Reading the interface of a minibinder for a DUF192 protein

The surface that this binder covers, on a DUF192 domain-containing protein from Rhodobacterales, combines a short helical stretch, a loop rich in aromatic and nonpolar side chains, and a few strand residues. All the contacts and effects below come from a structure prediction model, not from measurement, and real binding may differ.

The target sequence is: MAGLIGPRRMAASAVVALVAFAGPAAAPAASGACPTDRIDIALEGGADRVRVAAFAVEIADTPEERAQGLMNRTDLAQDAGMLFVFERPRPVAFWMKDTPLSLDMLFFGPDGRLCGLVERAEPYTLDPRHSDCDTLAVLEIHGGLAERLGIGLGARARHAAFGDEGAAWPCSVARPPEAG

The starting 75-residue minibinder is: GAYYPNLDEEPKDPKSKKVVKLAKEEVGKNDVKKNMLKSAKKMKKIFEKKGINVEKDPALASLFAAAIAKFAAER

Co-folded model of the target and the binder:
Amino acid sequence: MAGLIGPRRMAASAVVALVAFAGPAAAPAASGACPTDRIDIALEGGADRVRVAAFAVEIADTPEERAQGLMNRTDLAQDAGMLFVFERPRPVAFWMKDTPLSLDMLFFGPDGRLCGLVERAEPYTLDPRHSDCDTLAVLEIHGGLAERLGIGLGARARHAAFGDEGAAWPCSVARPPEAG
Amino acid sequence: GAYYPNLDEEPKDPKSKKVVKLAKEEVGKNDVKKNMLKSAKKMKKIFEKKGINVEKDPALASLFAAAIAKFAAER
């Protein structure tokens, strides 16, 4: 007997601007171009301007943290997510075990380009979702945000995890480079 | 969600090997698909008897749950 509960009501949401932490007197690295607790994603569209979606992120970069993920989490701000970081690029899989939130899973390759996307993963489902690409990092955000923001395959992310050499949007560059 | 462990590779460490072995044995005993929660509680007790603390090792807990689901689907 499967006791899976259907998804909670999806809140109709405006994307709330990312609140960047500005620390007290000790100047934390969060004030740099690529603070570890923020990921920027270049948005396609608009006539002359690339727009940016920014997410405040918790980092999961140990085996224990990645296995826990967002399990049993009921609180996630609309402009927040979890960034899973791996030691080496490889295909990975994710699931919704013990996960009450509906999530989008954004799989990024070593150059910070989106190479896999799962939208509106159903809470509590156990089937693995495979990236089917060499994946260095995975961003989980509220289900439906990728569609609402226009985040699709090939989207460029900026975060310290991707470094600068070979990155499609290096941390040293404030605006996304022109698409080639 | 969370990272789903790679079940297509043999586990390298002894604890992970034991977890996968125990998952296969537990699936052979009953209809685990219908009672994943009950099986998890039973396995916590078995792990404790074998010196494996799943509460402090979510990677082992996830490996067990994923292995149970895989072996149950293969039956």

At the start, the binder holds the target mainly through its first four residues, which lie in a loop and each make a backbone hydrogen bond. Its third helix supplies further contact. Every round edits the parent sequence, meaning the best design so far, and is judged against it.

Q: In round 1, how does the binder fare with p.Gly1Gln and p.Ala2Val at its N-terminus?

A: Predicted binding is weaker, and neither edit is kept. In the parent sequence, Gly1 hydrogen-bonds through its backbone to target Leu70 and Glu140, while Ala2 rests against target Ala67 and Met71 and pairs with the backbone of Trp95. The new residues cannot be placed reliably. Crowding by the larger side chains is plausible, but this round cannot separate the two edits.

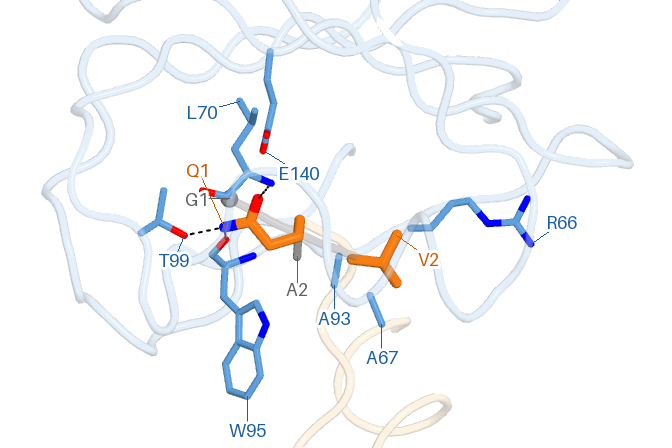
Binder edits p.Gly1Gln and p.Ala2Val near target Leu70, Trp95 and Glu140, with old side chains gray, new ones orange and target residues blue. These views use one predicted model apiece and draw its polar contacts as dashes; the description keeps to bonds found in a majority of the models.

Q: Round 2 puts p.Ala65Tyr in the third helix. What follows?

A: The prediction is essentially unchanged, so Ala65 stays. Tyrosine meets the same target residues as alanine, Trp95 and Lys97. Elsewhere, binder Glu9 and Glu55 gain salt bridges to target Arg90 and Lys97 respectively, although Glu55 also nears the like charge of target Asp98.

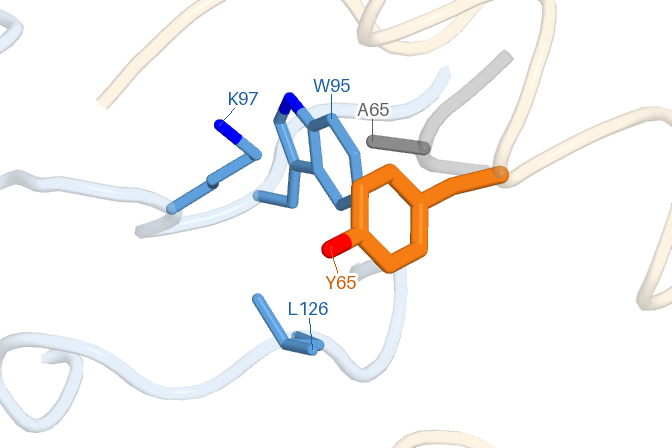
Binder edit p.Ala65Tyr beside target Trp95, Lys97 and Leu126.

Q: What does p.Gly1Met do in round 3?

A: It is disfavored by the calculation and dropped. Methionine has no dependable modelled position, whereas glycine bonds to target Leu70 and Glu140. Those backbone bonds may be easiest to make with no side chain to accommodate.

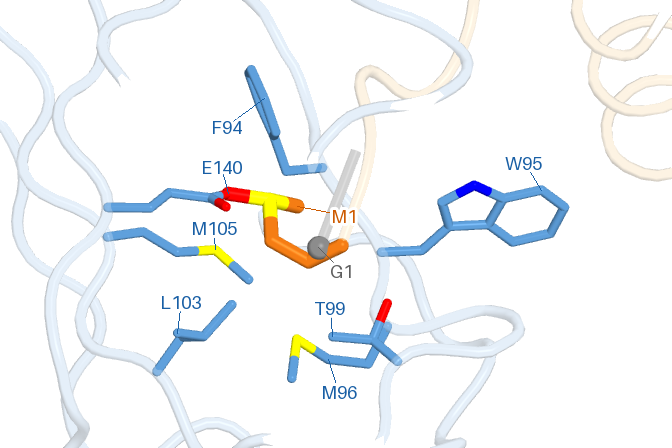
Binder edit p.Gly1Met among target Met96, Thr99, Leu103 and Glu140.

Q: How does the N-terminal loop respond to p.Tyr4Ile in round 4?

A: The predicted effect is neutral, and Tyr4 remains. Isoleucine preserves the backbone bond to target Ala93 and the contacts with Ala93, Phe94, Trp95 and Pro128. A branched nonpolar side chain apparently covers this patch about as well as the ring.

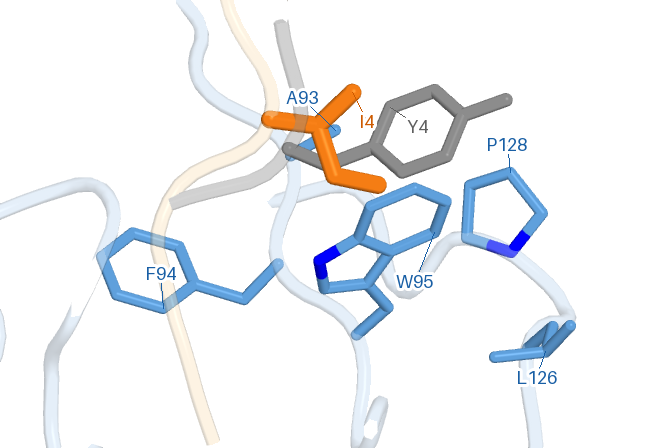
Binder edit p.Tyr4Ile against target Ala93, Phe94, Trp95 and Pro128.

Q: Round 5 tries p.Ala59Val in the third helix. What is the result?

A: Predicted binding is stronger, and Val59 enters the parent sequence. Alanine only grazes target Pro63 and Ala67, whereas valine sits against Pro63 and Glu64. Its extra methyl groups probably close a gap between the binder and target helices.

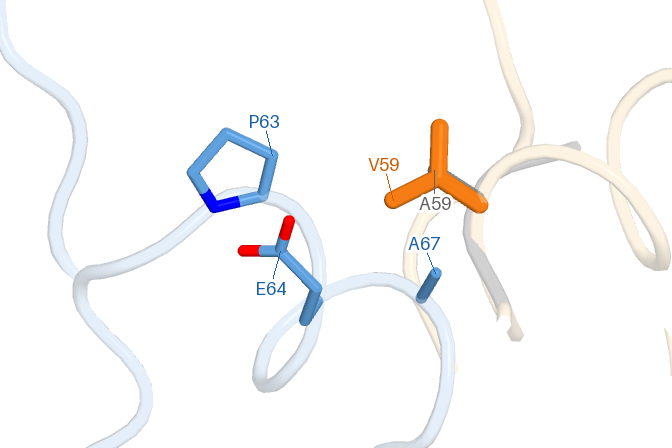
Binder edit p.Ala59Val facing target Pro63, Glu64 and Ala67.

Q: What comes of pairing p.Pro58Val with p.Val59Phe in round 6?

A: The calculation rates the pair about level with the parent sequence, which stands. Binder position 58 shifts from target Glu64 and Ala67 to Ala67 and Gln68, and position 59 trades Pro63 and Glu64 for Ala67. Binder Ala65 also loses touch with target Lys97. The packing seems to be redistributed without net gain.

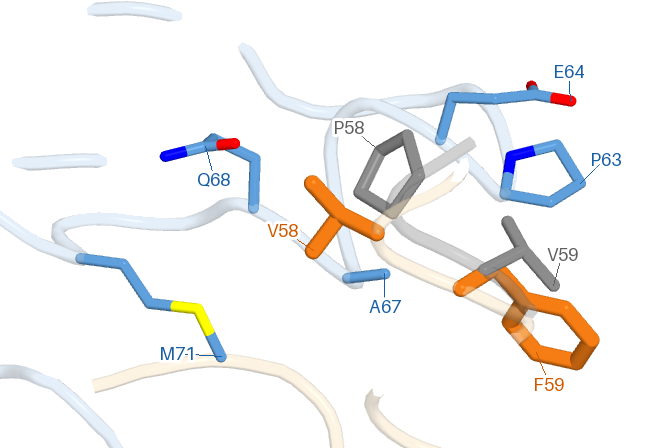
Binder edits p.Pro58Val and p.Val59Phe near target Pro63, Glu64, Ala67 and Gln68.

Q: In round 7, what is the effect of p.Ala2Ile?

A: This variant is a far poorer predicted binder and is discarded. Alanine touches target Met71 and bonds to the Trp95 backbone, but the model cannot settle on a placement for isoleucine. The site is probably too tight for a bulky, branched side chain.

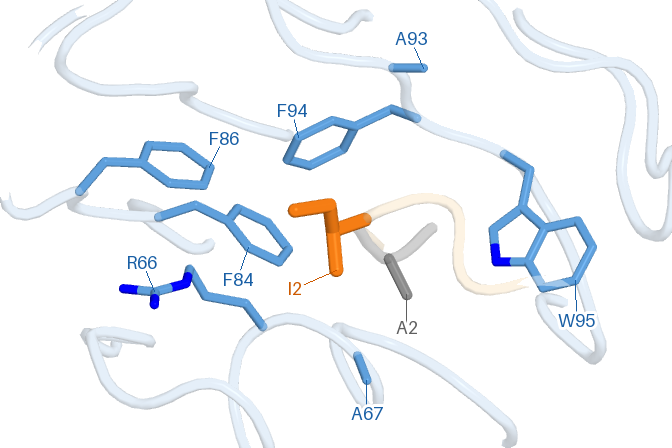
Binder edit p.Ala2Ile amid target Arg66, Ala67, Phe94 and Trp95.

Q: Round 8 introduces p.Ala69Leu, farther along the third helix. How does it do?

A: The edit is expected to enhance affinity and is carried forward. Alanine makes no consistent target contact, while leucine reaches target Leu126. The two leucines likely add a small hydrophobic patch to the interface.

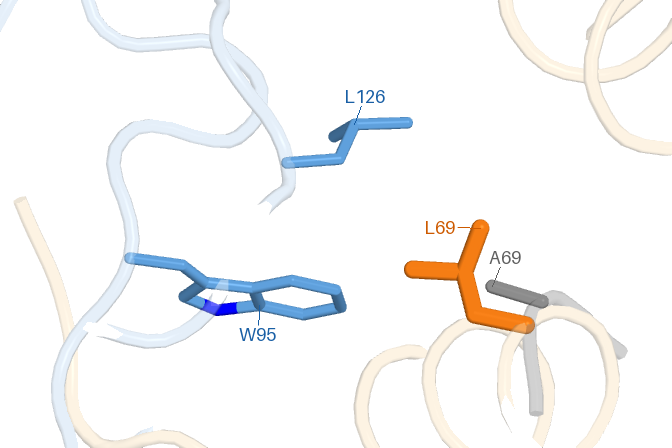
Binder edit p.Ala69Leu with target Trp95 and Leu126.

Q: What happens when round 9 combines p.Ala61Asp and p.Ala65Tyr on that helix?

A: The predicted effect is positive, and both edits join the parent sequence. Where Ala61 has no lasting contact, Asp61 forms a salt bridge with target Lys97, despite the nearby negative charge of target Asp98. Tyr65 retains alanine's contacts with target Trp95 and Lys97. Since tyrosine alone is neutral in round 2, the salt bridge is a plausible cause, but the parent sequence has since changed and Asp61 is not tested alone.

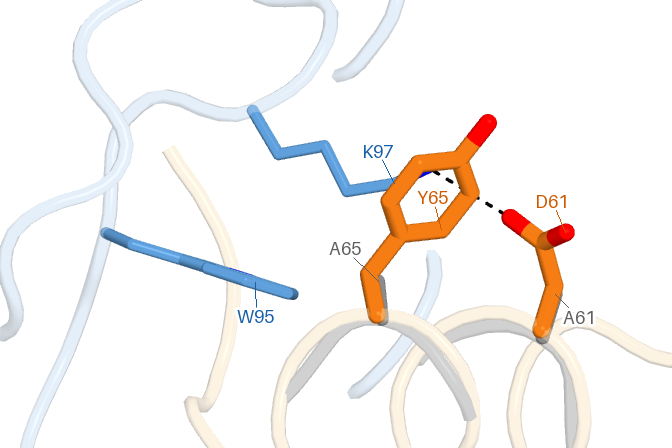
Binder edits p.Ala61Asp and p.Ala65Tyr beside target Trp95 and Lys97.

Q: How does p.Tyr65Asp compare in round 10?

A: It is expected to reduce affinity, so Tyr65 is retained. Aspartate keeps contact with target Lys97 and adds a salt bridge to it, but gives up target Trp95. Binder Lys44 also comes near the like-charged Lys97. Covering the tryptophan, as both alanine and tyrosine do, seems to matter more than a second ion pair.

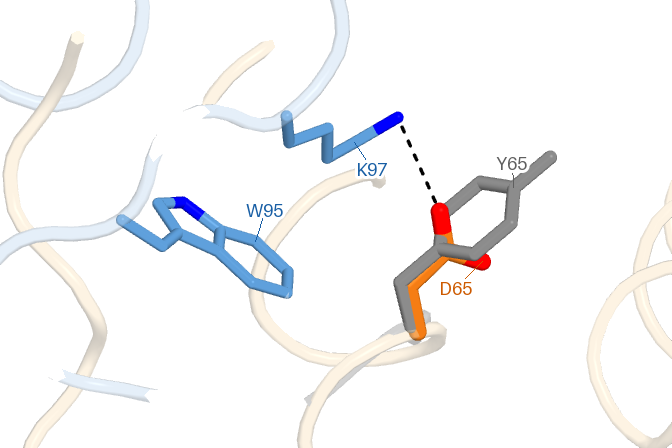
Binder edit p.Tyr65Asp next to target Trp95 and Lys97.

Q: Round 11 brings p.Tyr4Phe together with p.Pro58Met. What is the outcome?

A: The calculation disfavors the pair, and neither is adopted. Phe4 keeps all of tyrosine's contacts, while Met58 exchanges target Glu64 for Met71 and still meets Ala67 and Gln68. Binder Ala66 leaves target Trp95, and binder Asp61 moves away from target Asp98. The third helix may have shifted, though neither edit can be singled out.

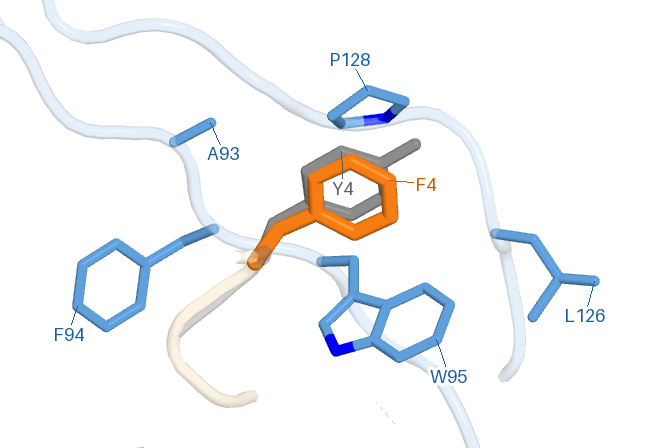
Binder edit p.Tyr4Phe against target Ala93, Phe94, Trp95 and Pro128.

Q: What does p.Ala2Ser bring in round 12?

A: Predicted binding is about the same, and Ala2 stays. Serine keeps the Ala67 contact and Trp95 backbone bond on the target, adds hydrogen bonds to both residues, and loses Met71. It appears small enough to fit, with polar gains perhaps offsetting the lost nonpolar contact.

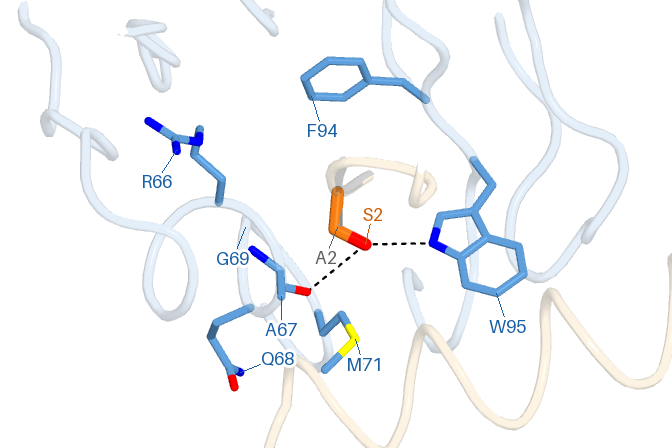
Binder edit p.Ala2Ser among target Ala67, Met71 and Trp95.

Q: Round 13 tests p.Gly1Gln by itself. How does it fare?

A: The predicted effect is strongly negative, and glycine remains. Glutamine still bonds to target Leu70 and Glu140, and even adds contacts with Trp95 and Met96 and a bond to the Lys97 backbone. However, glycine's bond to target Thr99 disappears, binder Ala2 leaves target Met71, and binder Ala66 leaves target Trp95. Making room for a side chain seems to unseat other parts of the interface.

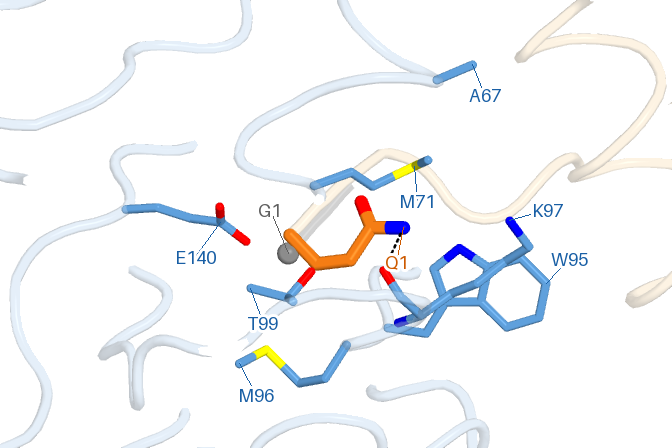
Binder edit p.Gly1Gln near target Trp95, Met96, Lys97, Thr99 and Glu140.

Q: In round 14, what follows from p.Pro58Tyr?

A: The result is a poorer predicted binder, so Pro58 is kept. Tyrosine retains proline's contacts with target Glu64, Ala67 and Gln68, adding Met71 and a backbone bond to Glu64. Yet binder Val59 loses Glu64, binder Asp57 approaches that same negative residue, and binder Ala66 loses target Trp95. The local gains may come at the cost of how the helix sits.

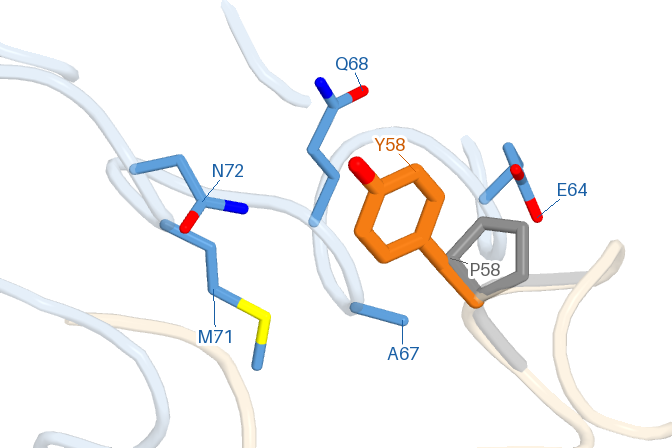
Binder edit p.Pro58Tyr facing target Glu64, Ala67, Gln68 and Met71.

Q: What is the effect of p.Tyr3Gln in round 15?

A: Expected affinity hardly changes, and the parent sequence keeps Tyr3. Glutamine maintains the backbone bond to target Arg66 and contacts with Arg66, Phe86 and Phe94, but loses Val92 and the hydrogen bond to Arg90. An extra bond to Arg66, and a backbone bond between binder Gly1 and target Trp95, may compensate.

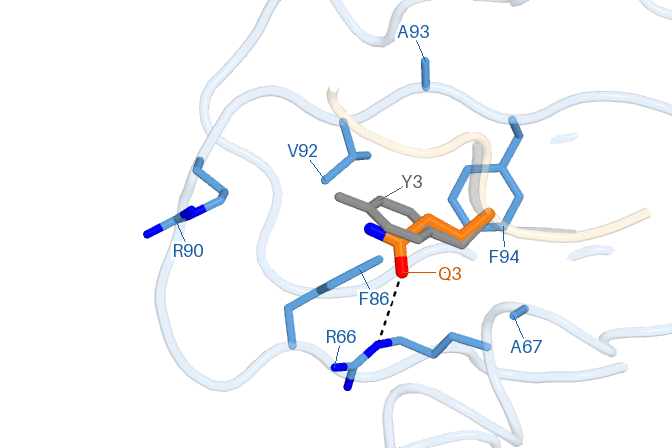
Binder edit p.Tyr3Gln amid target Arg66, Phe86, Arg90 and Phe94.

Q: Round 16 joins p.Tyr3Arg in the loop with p.Ser62Phe in the third helix. What happens?

A: Predicted binding is much weaker, and both edits are dropped. Arg3 keeps the backbone bond but brings positive charge close to target Arg66 and Arg90, losing Val92, Phe94 and the Arg90 hydrogen bond. Phe62 rests on target Ala67, where serine only brushes Ala67, Met71 and Trp95. Among other rearrangements, binder Pro58 leaves target Ala67 and binder Ala66 leaves target Trp95. Charge repulsion, added bulk or both could be responsible.

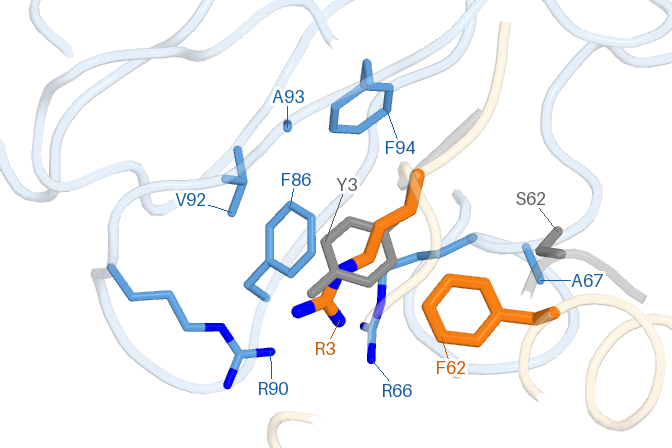
Binder edits p.Tyr3Arg and p.Ser62Phe with target Arg66, Ala67, Phe86 and Arg90.

The best design overall comes from round 9. It carries p.Ala59Val, p.Ala61Asp, p.Ala65Tyr and p.Ala69Leu, and is a far better predicted binder than the start, with a confidently modelled interface.

Its sequence is: GAYYPNLDEEPKDPKSKKVVKLAKEEVGKNDVKKNMLKSAKKMKKIFEKKGINVEKDPVLDSLFYAAILKFAAER

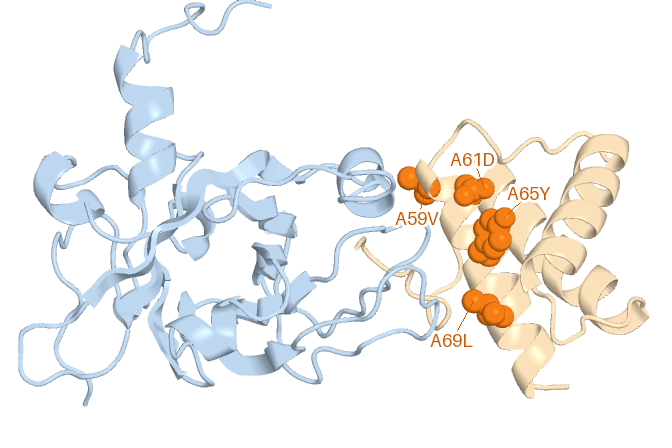
The whole final complex, with the target pale blue, the binder pale orange and side chains that differ from the start as orange spheres.

Against this target, the predictions favor an N-terminal loop anchored by backbone hydrogen bonds, with glycine at binder position 1 and a small residue, alanine or serine, at position 2. Positions 3 and 4 lie against largely nonpolar target residues and allow more variety: tyrosine suits both, while glutamine at 3 or isoleucine at 4 does about as well.

Along the binder's third helix, the predictions favor keeping proline at 58, with valine at 59 against the target helix and leucine at 69 against target Leu126. They also favor aspartate at 61 together with tyrosine at 65, engaging target Lys97 and Trp95. They argue against bulk at positions 1 and 2, tyrosine at 58 and aspartate at 65. Methionine at 58, phenylalanine at 4 or 62, and positive charge at 3 also call for caution, although each is seen only alongside another edit.